Designing a minibinder against a c-type cytochrome

An isoleucine just ahead of the second cysteine of a heme-attachment motif marks this site on a c-type cytochrome from Rhodobacterales. Around it lie polar helical residues, acidic loops and a nonpolar proline and phenylalanine. All structures and binding outcomes here are predictions, with no affinity measurement behind them.

Target sequence: MLRAASLLFVSFAVTPAWATENGLGQGIFNTNCIICHGETGAGDDETPDIRGIPLGALRRALHGFDKMPEFALDDDAVAALHAYLRSLDPES

Starting binder, 65 residues: SKEEIFAELQRIYDEAKELKKKGDKKGIKALRRKARKVIISIRKNNPEVFAAAEDLIRNISLQLQ

Backbone model:
């Protein structure tokens, strides 16, 4: 006599990709970036286009240079901002 | 001081609203440049006030777009 087949629910713990960038990245951008880099991140005659900036370049910029101030963002905040900036990239 | 910084930010926000209402695009651009300098100075010299004023700074930044 075979045991009843247990319905094995393999709860595949799928971490939602959106959890790291939804709202947080846009909030950081609107507070810290938009005044200089514009609503789309495209910049203007004084500020560079930062849409789609690579993570390493973003981290370096956040340490400050020239007129770009330093931003004390933790790793989760930087990742969320990076994801938001990637979403603004017209080539993405 | 904190109170003086908040008063300055409030004046910028109120002026931005007035300029938007008038459709004064040249005025908005000039105020945006002023706001950049003010916000940068606050973040550098008074980071604790910057944190306390985050919502107002965000509102100013959005208004000046």
């Amino acid at each position: 006599m075979l045991r009843a087949a247990s319905l094995l629910f393999v709860s595949f713990a799928v971490t939602p990709a959106w959890a790291t960038e939804n709202g947080l990245g846009q909030g950081i951008f609107n507070t810290n970036c938009i005044i200089c880099h514009g609503e789309t991140g495209a910049g203007d005659d004084e500020t560079p286009d930062i849409r789609g900036i690579p993570l390493g370049a973003l981290r370096r910029a956040l340490h400050g240079f020239d007129k770009m101030p330093e931003f004390a963002l933790d790793d989760d905040a930087v990742a969320a901002l990076h994801a938001y900036l990637r979403s603004l990239d017209p080539e993405s | 001081s904190k109170e003086e910084i908040f008063a300055e930010l409030q004046r910028i926000y109120d002026e931005a609203k007035e300029l938007k209402k008038k459709g004064d695009k040249k005025g908005i651009k000039a105020l945006r440049r002023k706001a950049r300098k003010v916000i940068i100075s606050i973040r550098k010299n008074n980071p604790e006030v910057f944190a306390a004023a985050e919502d107002l700074i965000r509102n100013i930044s959005l208004q000046l777009q």

The binder meets the target with its second and third helices and its C-terminus. Each design is compared with the parent, the best binder so far, which at first is the starting sequence.

The first design combines R32E, I57Y and L62H. In the parent, Arg32 grazes the target's Ile35, Ile57 grazes its Thr31, and Leu62 rests on its Asn30. If the binder undergoes these substitutions, its complex is predicted to form far less readily. No reliable pose emerges, and the parent stays. An added acid may suit this acidic site poorly, but the three effects cannot be separated.

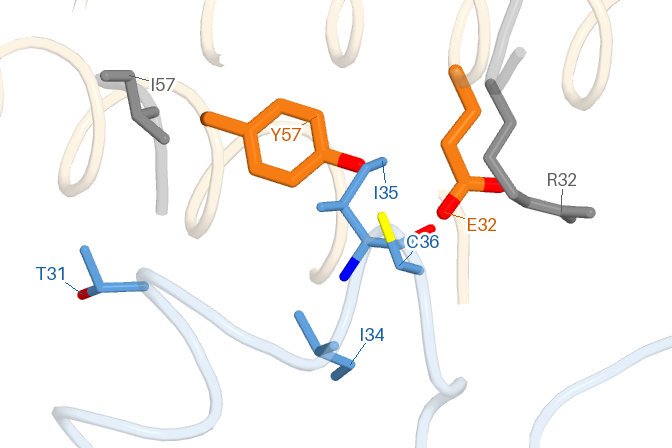
I57Y and R32E overlaid on the parent's pose near target Thr31, Ile34, Ile35 and Cys36, with old side chains gray, new ones orange and target residues blue. These views use one predicted model apiece and draw its polar contacts as dashes; some don't hold up in repeat predictions, and the text doesn't count them.

R43K changes a helix 2 arginine that hydrogen-bonds to the target's Asn32 and lies against its Phe71. Our model suggests that it severely hinders recognition of the target. The binder cannot be placed with confidence, and the substitution is dropped. Keeping the charge is not enough; lysine's flexible chain and compact ammonium tip may make a poor partner for the aromatic ring.

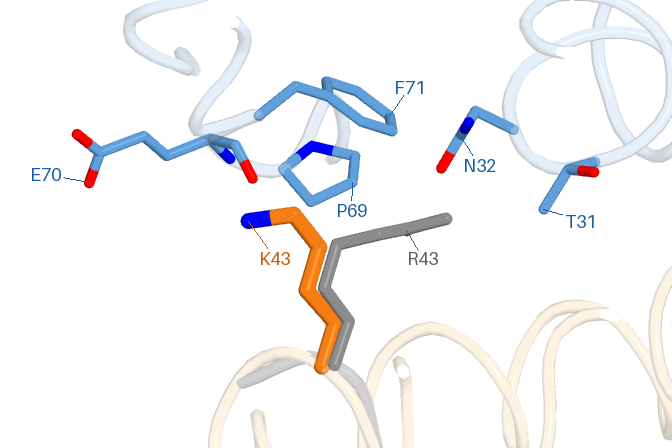
R43K overlaid on the parent's pose beside target Asn32, Pro69 and Phe71.

Next come R36W, I40Q and R58Q. The binder's Arg36 packs against target Ile35 and Cys36, hydrogen-bonds to their backbone, and forms salt bridges with Asp44 and Glu46. Ile40 skims target Lys67 and Pro69, while Arg58 lies across Asn30 and Thr31, hydrogen-bonding to the latter. With these substitutions, the modelled complex seems more loosely bound. Its geometry is uncertain, and the parent stays. Tryptophan cannot form salt bridges, one plausible cost among several.

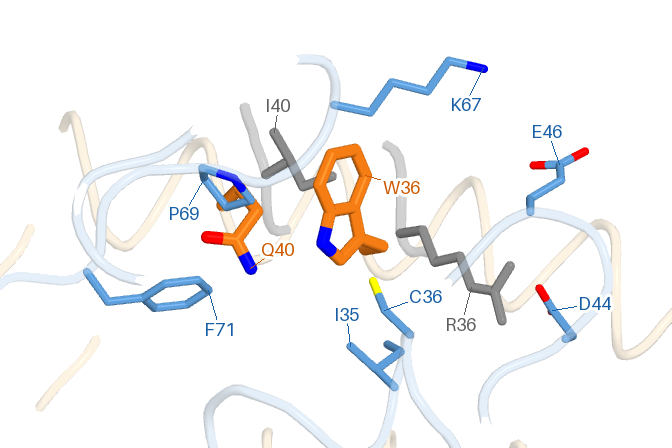
R36W and I40Q near target Ile35, Cys36, Asp44, Glu46 and Pro69.

A35V, E54R and Q65M follow. The binder's Ala35 hardly reaches the target's Ile35, Glu54 leans on its Thr31, and the terminal Gln65 nestles against its Ile34 and Glu39, hydrogen-bonding to their backbone. Thus modified, the binder's predicted affinity falls sharply. No dependable pose is found, and nothing is kept. Methionine lacks glutamine's hydrogen-bonding amide, though the charge reversal or the valine could also contribute.

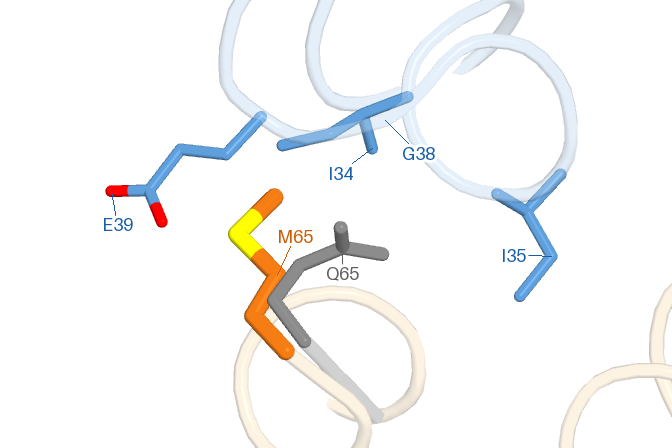
Q65M overlaid on the parent's pose by target Ile34, Gly38 and Glu39.

Another design joins A35M, R43I and E54D. Ala35 offers the target's Ile35 only a methyl group, Arg43 meets its Asn32 and Phe71, and Glu54 rests on its Thr31. If the binder takes these substitutions, the complex is expected to form more readily, and this design becomes the parent. Met35 now packs against target Ile35, Ile43 covers Pro69 and Phe71, and Asp54 hydrogen-bonds to Thr31. Better matching of nonpolar surfaces is a likely reason, although no single substitution can take the credit. The hydrogen bond to Asn32 is evidently dispensable here.

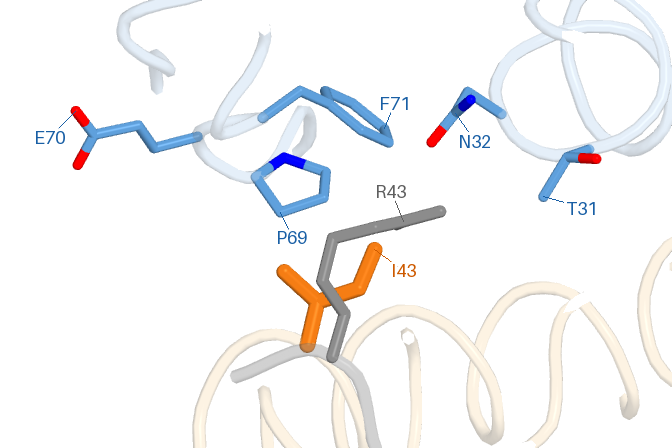
R43I beside target Asn32, Pro69 and Phe71.

I39T, F50V and S61T are tried on the new parent. Its Ile39 and Ser61 both sit against target Ile35, and Phe50 lightly touches Thr31, Asn32 and Phe71. Our model suggests that the set greatly hinders recognition. The binder's placement is unresolved, and the set is discarded. Smaller residues at 39 and 50 remove nonpolar surface, and threonine and valine are weak helix formers; either effect could matter.

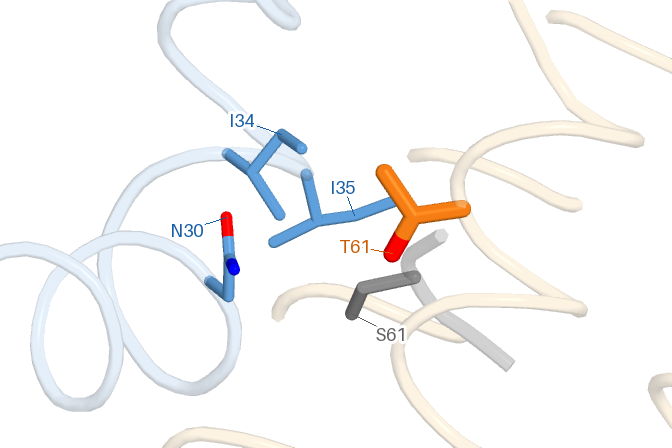
S61T near target Asn30, Ile34 and Ile35.

Q65F alone replaces the glutamine that fits against target Ile34 and Glu39 and bonds to their backbone. With Q65F, the predicted complex seems much more loosely bound. There is no trustworthy pose, so Gln65 stays. Like the earlier methionine, phenylalanine offers bulk without an amide, suggesting that this stretch of target backbone prefers a polar partner.

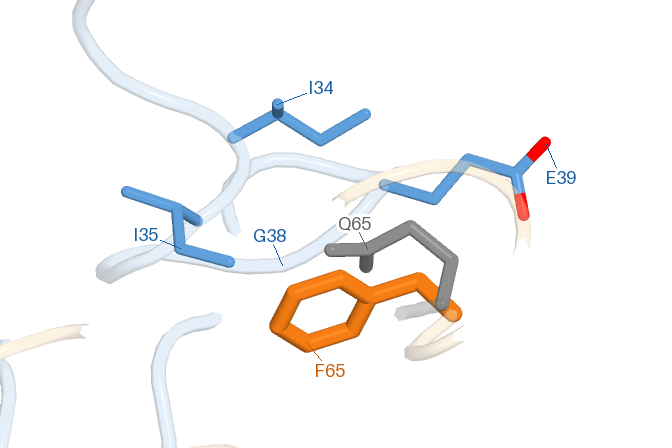
Q65F beside target Ile34, Gly38 and Glu39.

R36K, I40L and I57L each stay within a chemical class. Arg36 links the target's Ile35 and Cys36 backbone to Asp44 and Glu46, Ile40 now packs against Pro69, and Ile57 brushes Thr31. Through these substitutions, computed affinity falls steeply. The model settles on no clear pose, and the parent stands. Lysine probably cannot span as many acceptors as arginine's broad guanidinium group, though the leucines may share the blame.

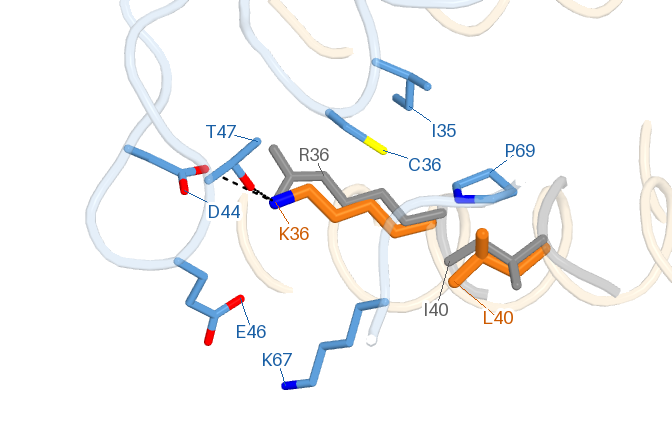
R36K and I40L among target Ile35, Cys36, Asp44, Glu46 and Pro69.

K44R alters a helix 2 lysine that has no lasting contact with the target. If the binder undergoes K44R, its complex is predicted to form more readily, and the substitution is carried forward. Arg44 hydrogen-bonds to the backbone of target Asp66. Since the charge is unchanged, the gain probably comes from arginine's longer reach and extra donors, which tie the helix to the loop leading to Pro69.

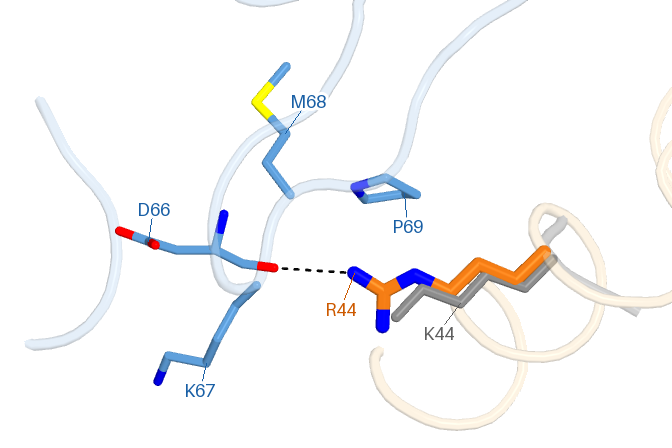
K44R next to target Asp66, Lys67, Met68 and Pro69.

The next design carries F6M, M35A and L62M. Phe6, in helix 1, makes no stable target contact; Met35 lies on the target's Ile35 and Leu62 on its Asn30. Our model suggests that the combination hinders recognition, so it is set aside. Met6 remains out of contact, Met62 keeps Asn30, and Ala35 only skims target Ile35. Ser61 gains packing on Ile35 and Gln65 on Gly38, but these apparently fail to offset the lost methionine contact.

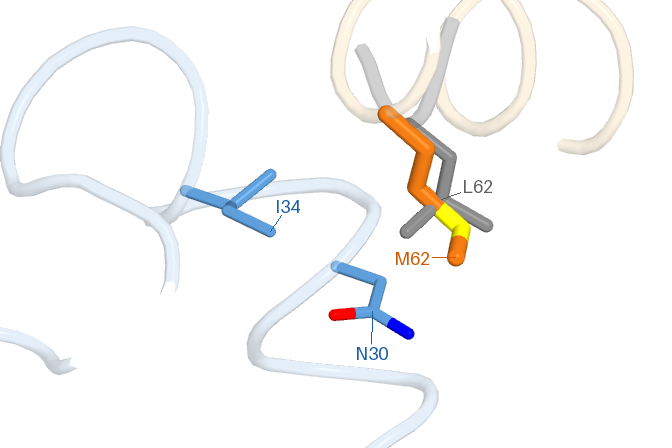
L62M beside target Asn30 and Ile34.

R44Q, D54E and I57L come together. Arg44 bonds to the target's Asp66 backbone, Asp54 bonds to its Thr31, and Ile57 grazes that threonine. With these substitutions, the modelled complex seems far more loosely bound, and the parent stays. Gln44 and Leu57 make no persistent target contact, Glu54 merely packs against Thr31, and Ile39 gains packing on target Ile35. Losing the Asp66 bond is a likely cost, given the K44R result, but it is not isolated here.

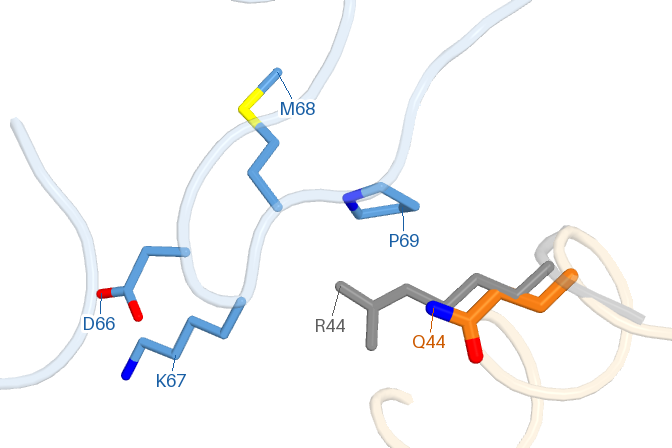
R44Q near target Asp66, Lys67, Met68 and Pro69.

I57L, R58S and S61A all fall in helix 3. Ile57 brushes target Thr31, Arg58 covers Asn30 and Thr31 with a hydrogen bond to the latter, and Ser61 lightly meets Asn30, Ile34 and Ile35. So modified, the binder's expected affinity drops heavily. No convincing pose results, and none is kept. Serine is probably too short to replace Arg58, although I57L has also appeared in two other unfavorable designs.

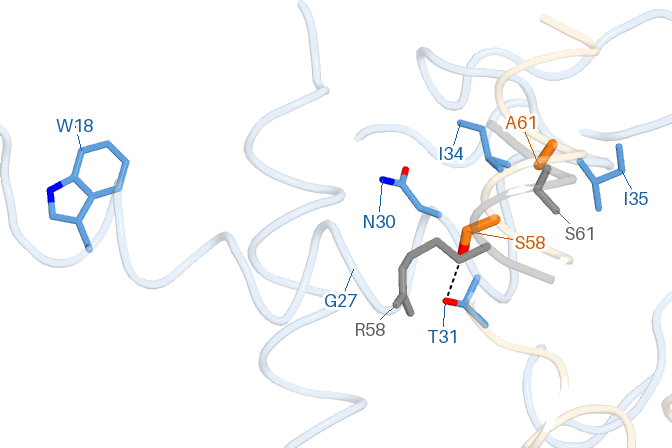
R58S and S61A facing target Asn30, Thr31, Ile34 and Ile35.

L62M is now tested alone, replacing the leucine on target Asn30. If the binder undergoes L62M, the complex is predicted to form about as readily, and Leu62 stays. Met62 keeps the contact, while Ser61 again gains packing on target Ile35 and Gln65 on Gly38. Two similarly sized nonpolar residues appear interchangeable here, and extra contacts need not bring a benefit.

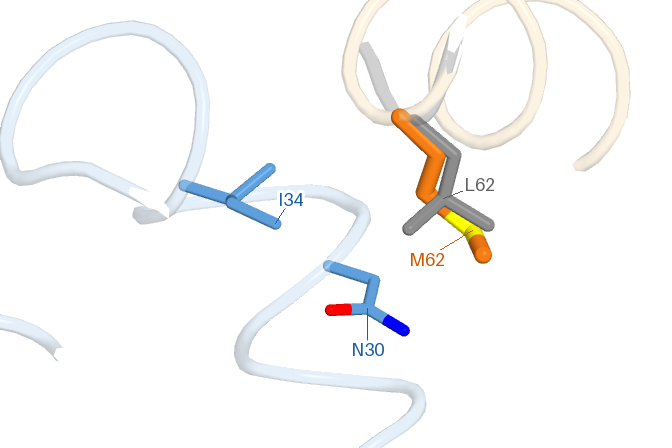
L62M against target Asn30 and Ile34.

R32E, L62Q and L64A follow. In this parent, Arg32 and Leu64 both pack against target Ile35, and Leu62 against Asn30. Our model suggests that the trio strongly hinders recognition. The pose is indeterminate, and the parent is retained. Thinner cover over the isoleucine, an acid near an acidic surface and a polar residue at 62 are all possible causes.

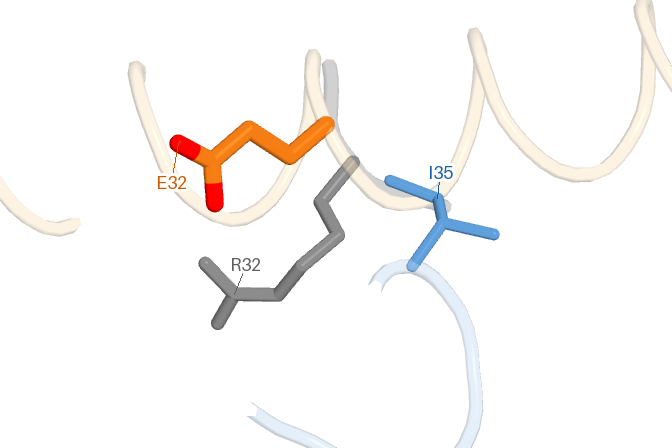
R32E overlaid on the parent's pose near target Ile35.

Another design has R36D, I43V and L62K. Arg36 holds target Ile35, Cys36, Asp44 and Glu46; Ile43 covers Pro69 and Phe71; Leu62 rests on Asn30. With these substitutions, the computed complex seems much looser. No credible arrangement appears, and the design is dropped. Aspartate at 36 would face two target acids and likely be repelled, though the other substitutions may add to the loss.

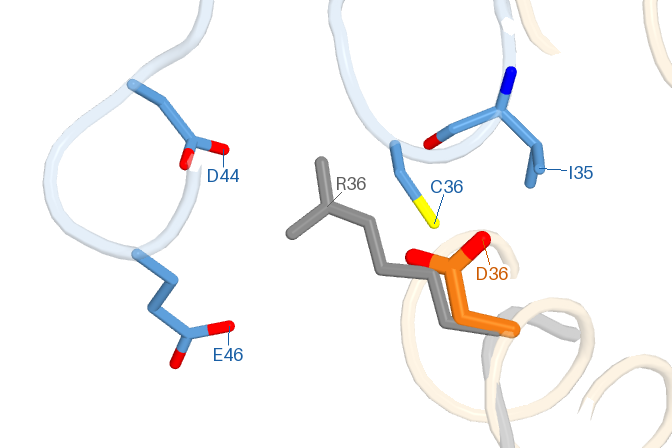
R36D overlaid on the parent's pose by target Ile35, Cys36, Asp44 and Glu46.

F6M alone changes the helix 1 phenylalanine, which lies away from the target. Through this substitution, predicted affinity holds roughly steady, and Phe6 stays. Met6 makes no regular contact either. Since F6M and L62M are each about neutral, M35A becomes the likeliest cause of the loss when all three were combined.

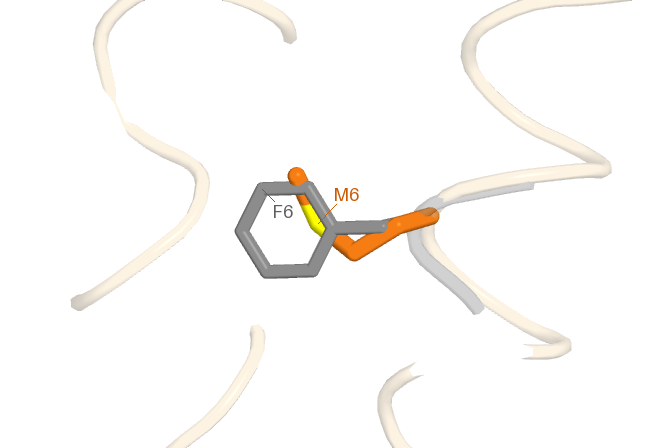
F6M, with no target residue close enough to draw.

Y13L, M35A and R44K come next. Tyr13 has no settled target contact, Met35 packs against the target's Ile35, and Arg44 bonds to its Asp66 backbone. If the binder undergoes these substitutions, its complex is expected to form less readily, so the parent stays. Leu13 remains out of contact, Ala35 scarcely reaches Ile35, and Lys44 rests on Pro69 without the hydrogen bond. Ser61 and Gln65 gain packing on target Ile35 and Gly38, while Arg32 and Arg58 lose theirs on Ile35 and Thr31. Undoing two earlier substitutions plausibly explains the decline.

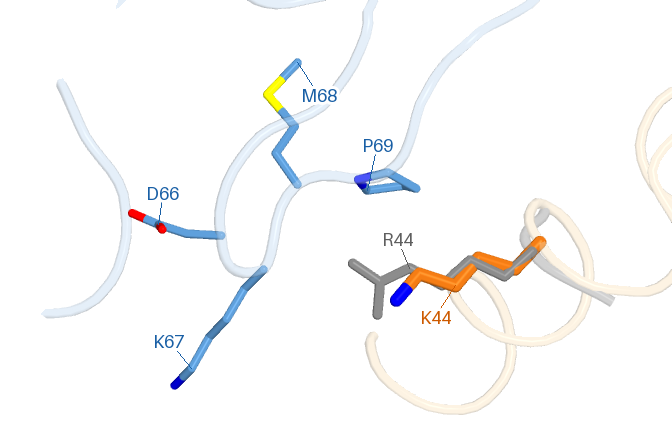
R44K near target Asp66, Lys67, Met68 and Pro69.

D54E alone lengthens the aspartate that hydrogen-bonds to target Thr31. Our model suggests that it has little effect on recognition, and the parent is unchanged. Glu54 packs against Thr31 instead of bonding to it. Either acid seems to serve, which points to position 44 or 57 for the earlier loss with R44Q, D54E and I57L.

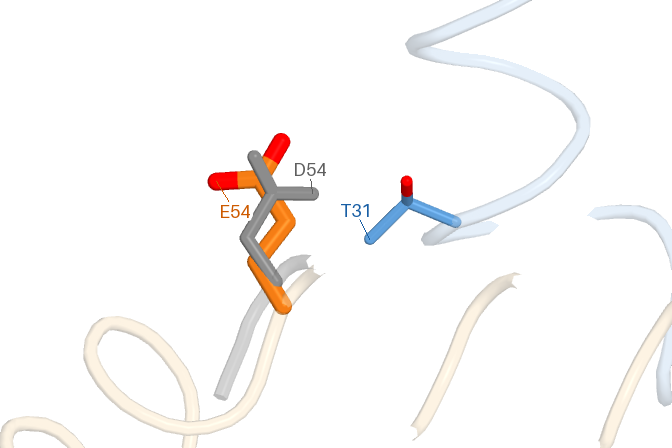
D54E beside target Thr31.

K22A, A51K and D54E are then combined. Neither Lys22 in helix 1 nor Ala51 in helix 3 keeps contact with the target, while Asp54 bonds to its Thr31. With these substitutions, the modelled complex seems more tightly bound, and all three are kept. Ala22 and Lys51 remain out of contact, Glu54 rests on Thr31, and Ile39 and Ser61 gain packing on target Ile35. The contacts do not clearly explain the gain: D54E alone is about neutral, and similar packing appeared in unimproved designs.

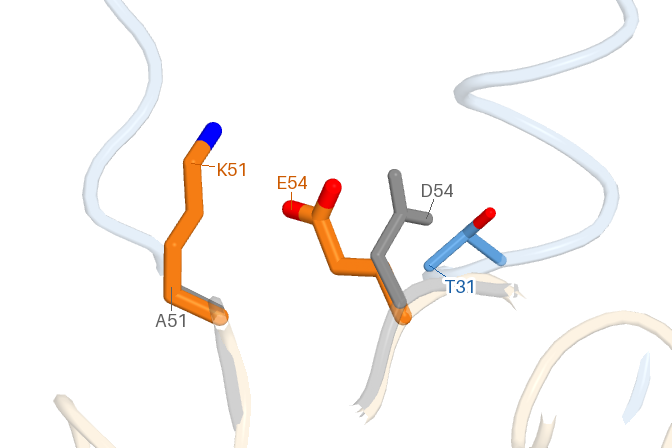
D54E and A51K near target Thr31.

This design is the best overall, predicted to bind far better than the start and with a confidently modelled interface. It carries K22A, A35M, R43I, K44R and A51K, with position 54 back at glutamate.

Final binder: SKEEIFAELQRIYDEAKELKKAGDKKGIKALRRKMRKVIISIIRNNPEVFKAAEDLIRNISLQLQ

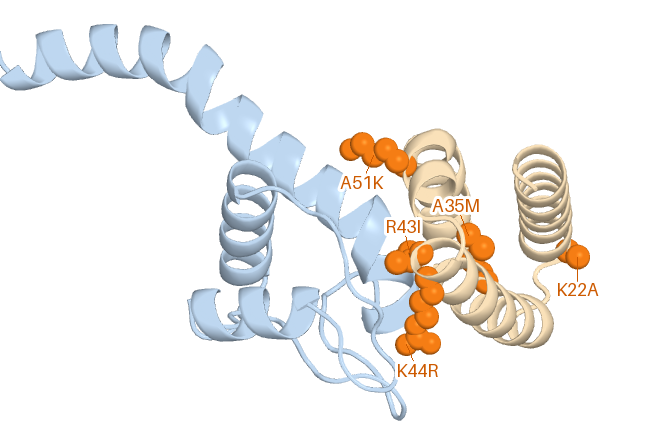
The whole final complex, with the target pale blue, the binder pale orange and side chains that differ from the start as orange spheres.

The predictions favor a binder that surrounds the target's Ile35 with Met35, Ile39 and Leu64, helped by Arg32 and Ser61, and covers the target's Pro69 and Phe71 with isoleucines at 40 and 43. They favor arginine at 36 for the target's Ile35 and Cys36 backbone and its Asp44 and Glu46, with Arg33 also pairing with Glu46. Arginine at 44 reaches the Asp66 backbone, and glutamine at 65 satisfies that of Ile34 and Glu39. Along the target's Asn30 and Thr31, the favored residues are Arg58, either acid at 54, and leucine or methionine at 62, with Phe50 on neighboring Asn32.

The clearest things to avoid are lysine at 43 and phenylalanine at 65, each unfavorable alone, while lysine at 44 is predicted to be weaker than arginine. Alanine at 35, acids at 32 or 36, polar residues at 62, leucine at 57 and replacements for Arg36 or Arg58 also look unfavorable, though that evidence comes from combined substitutions.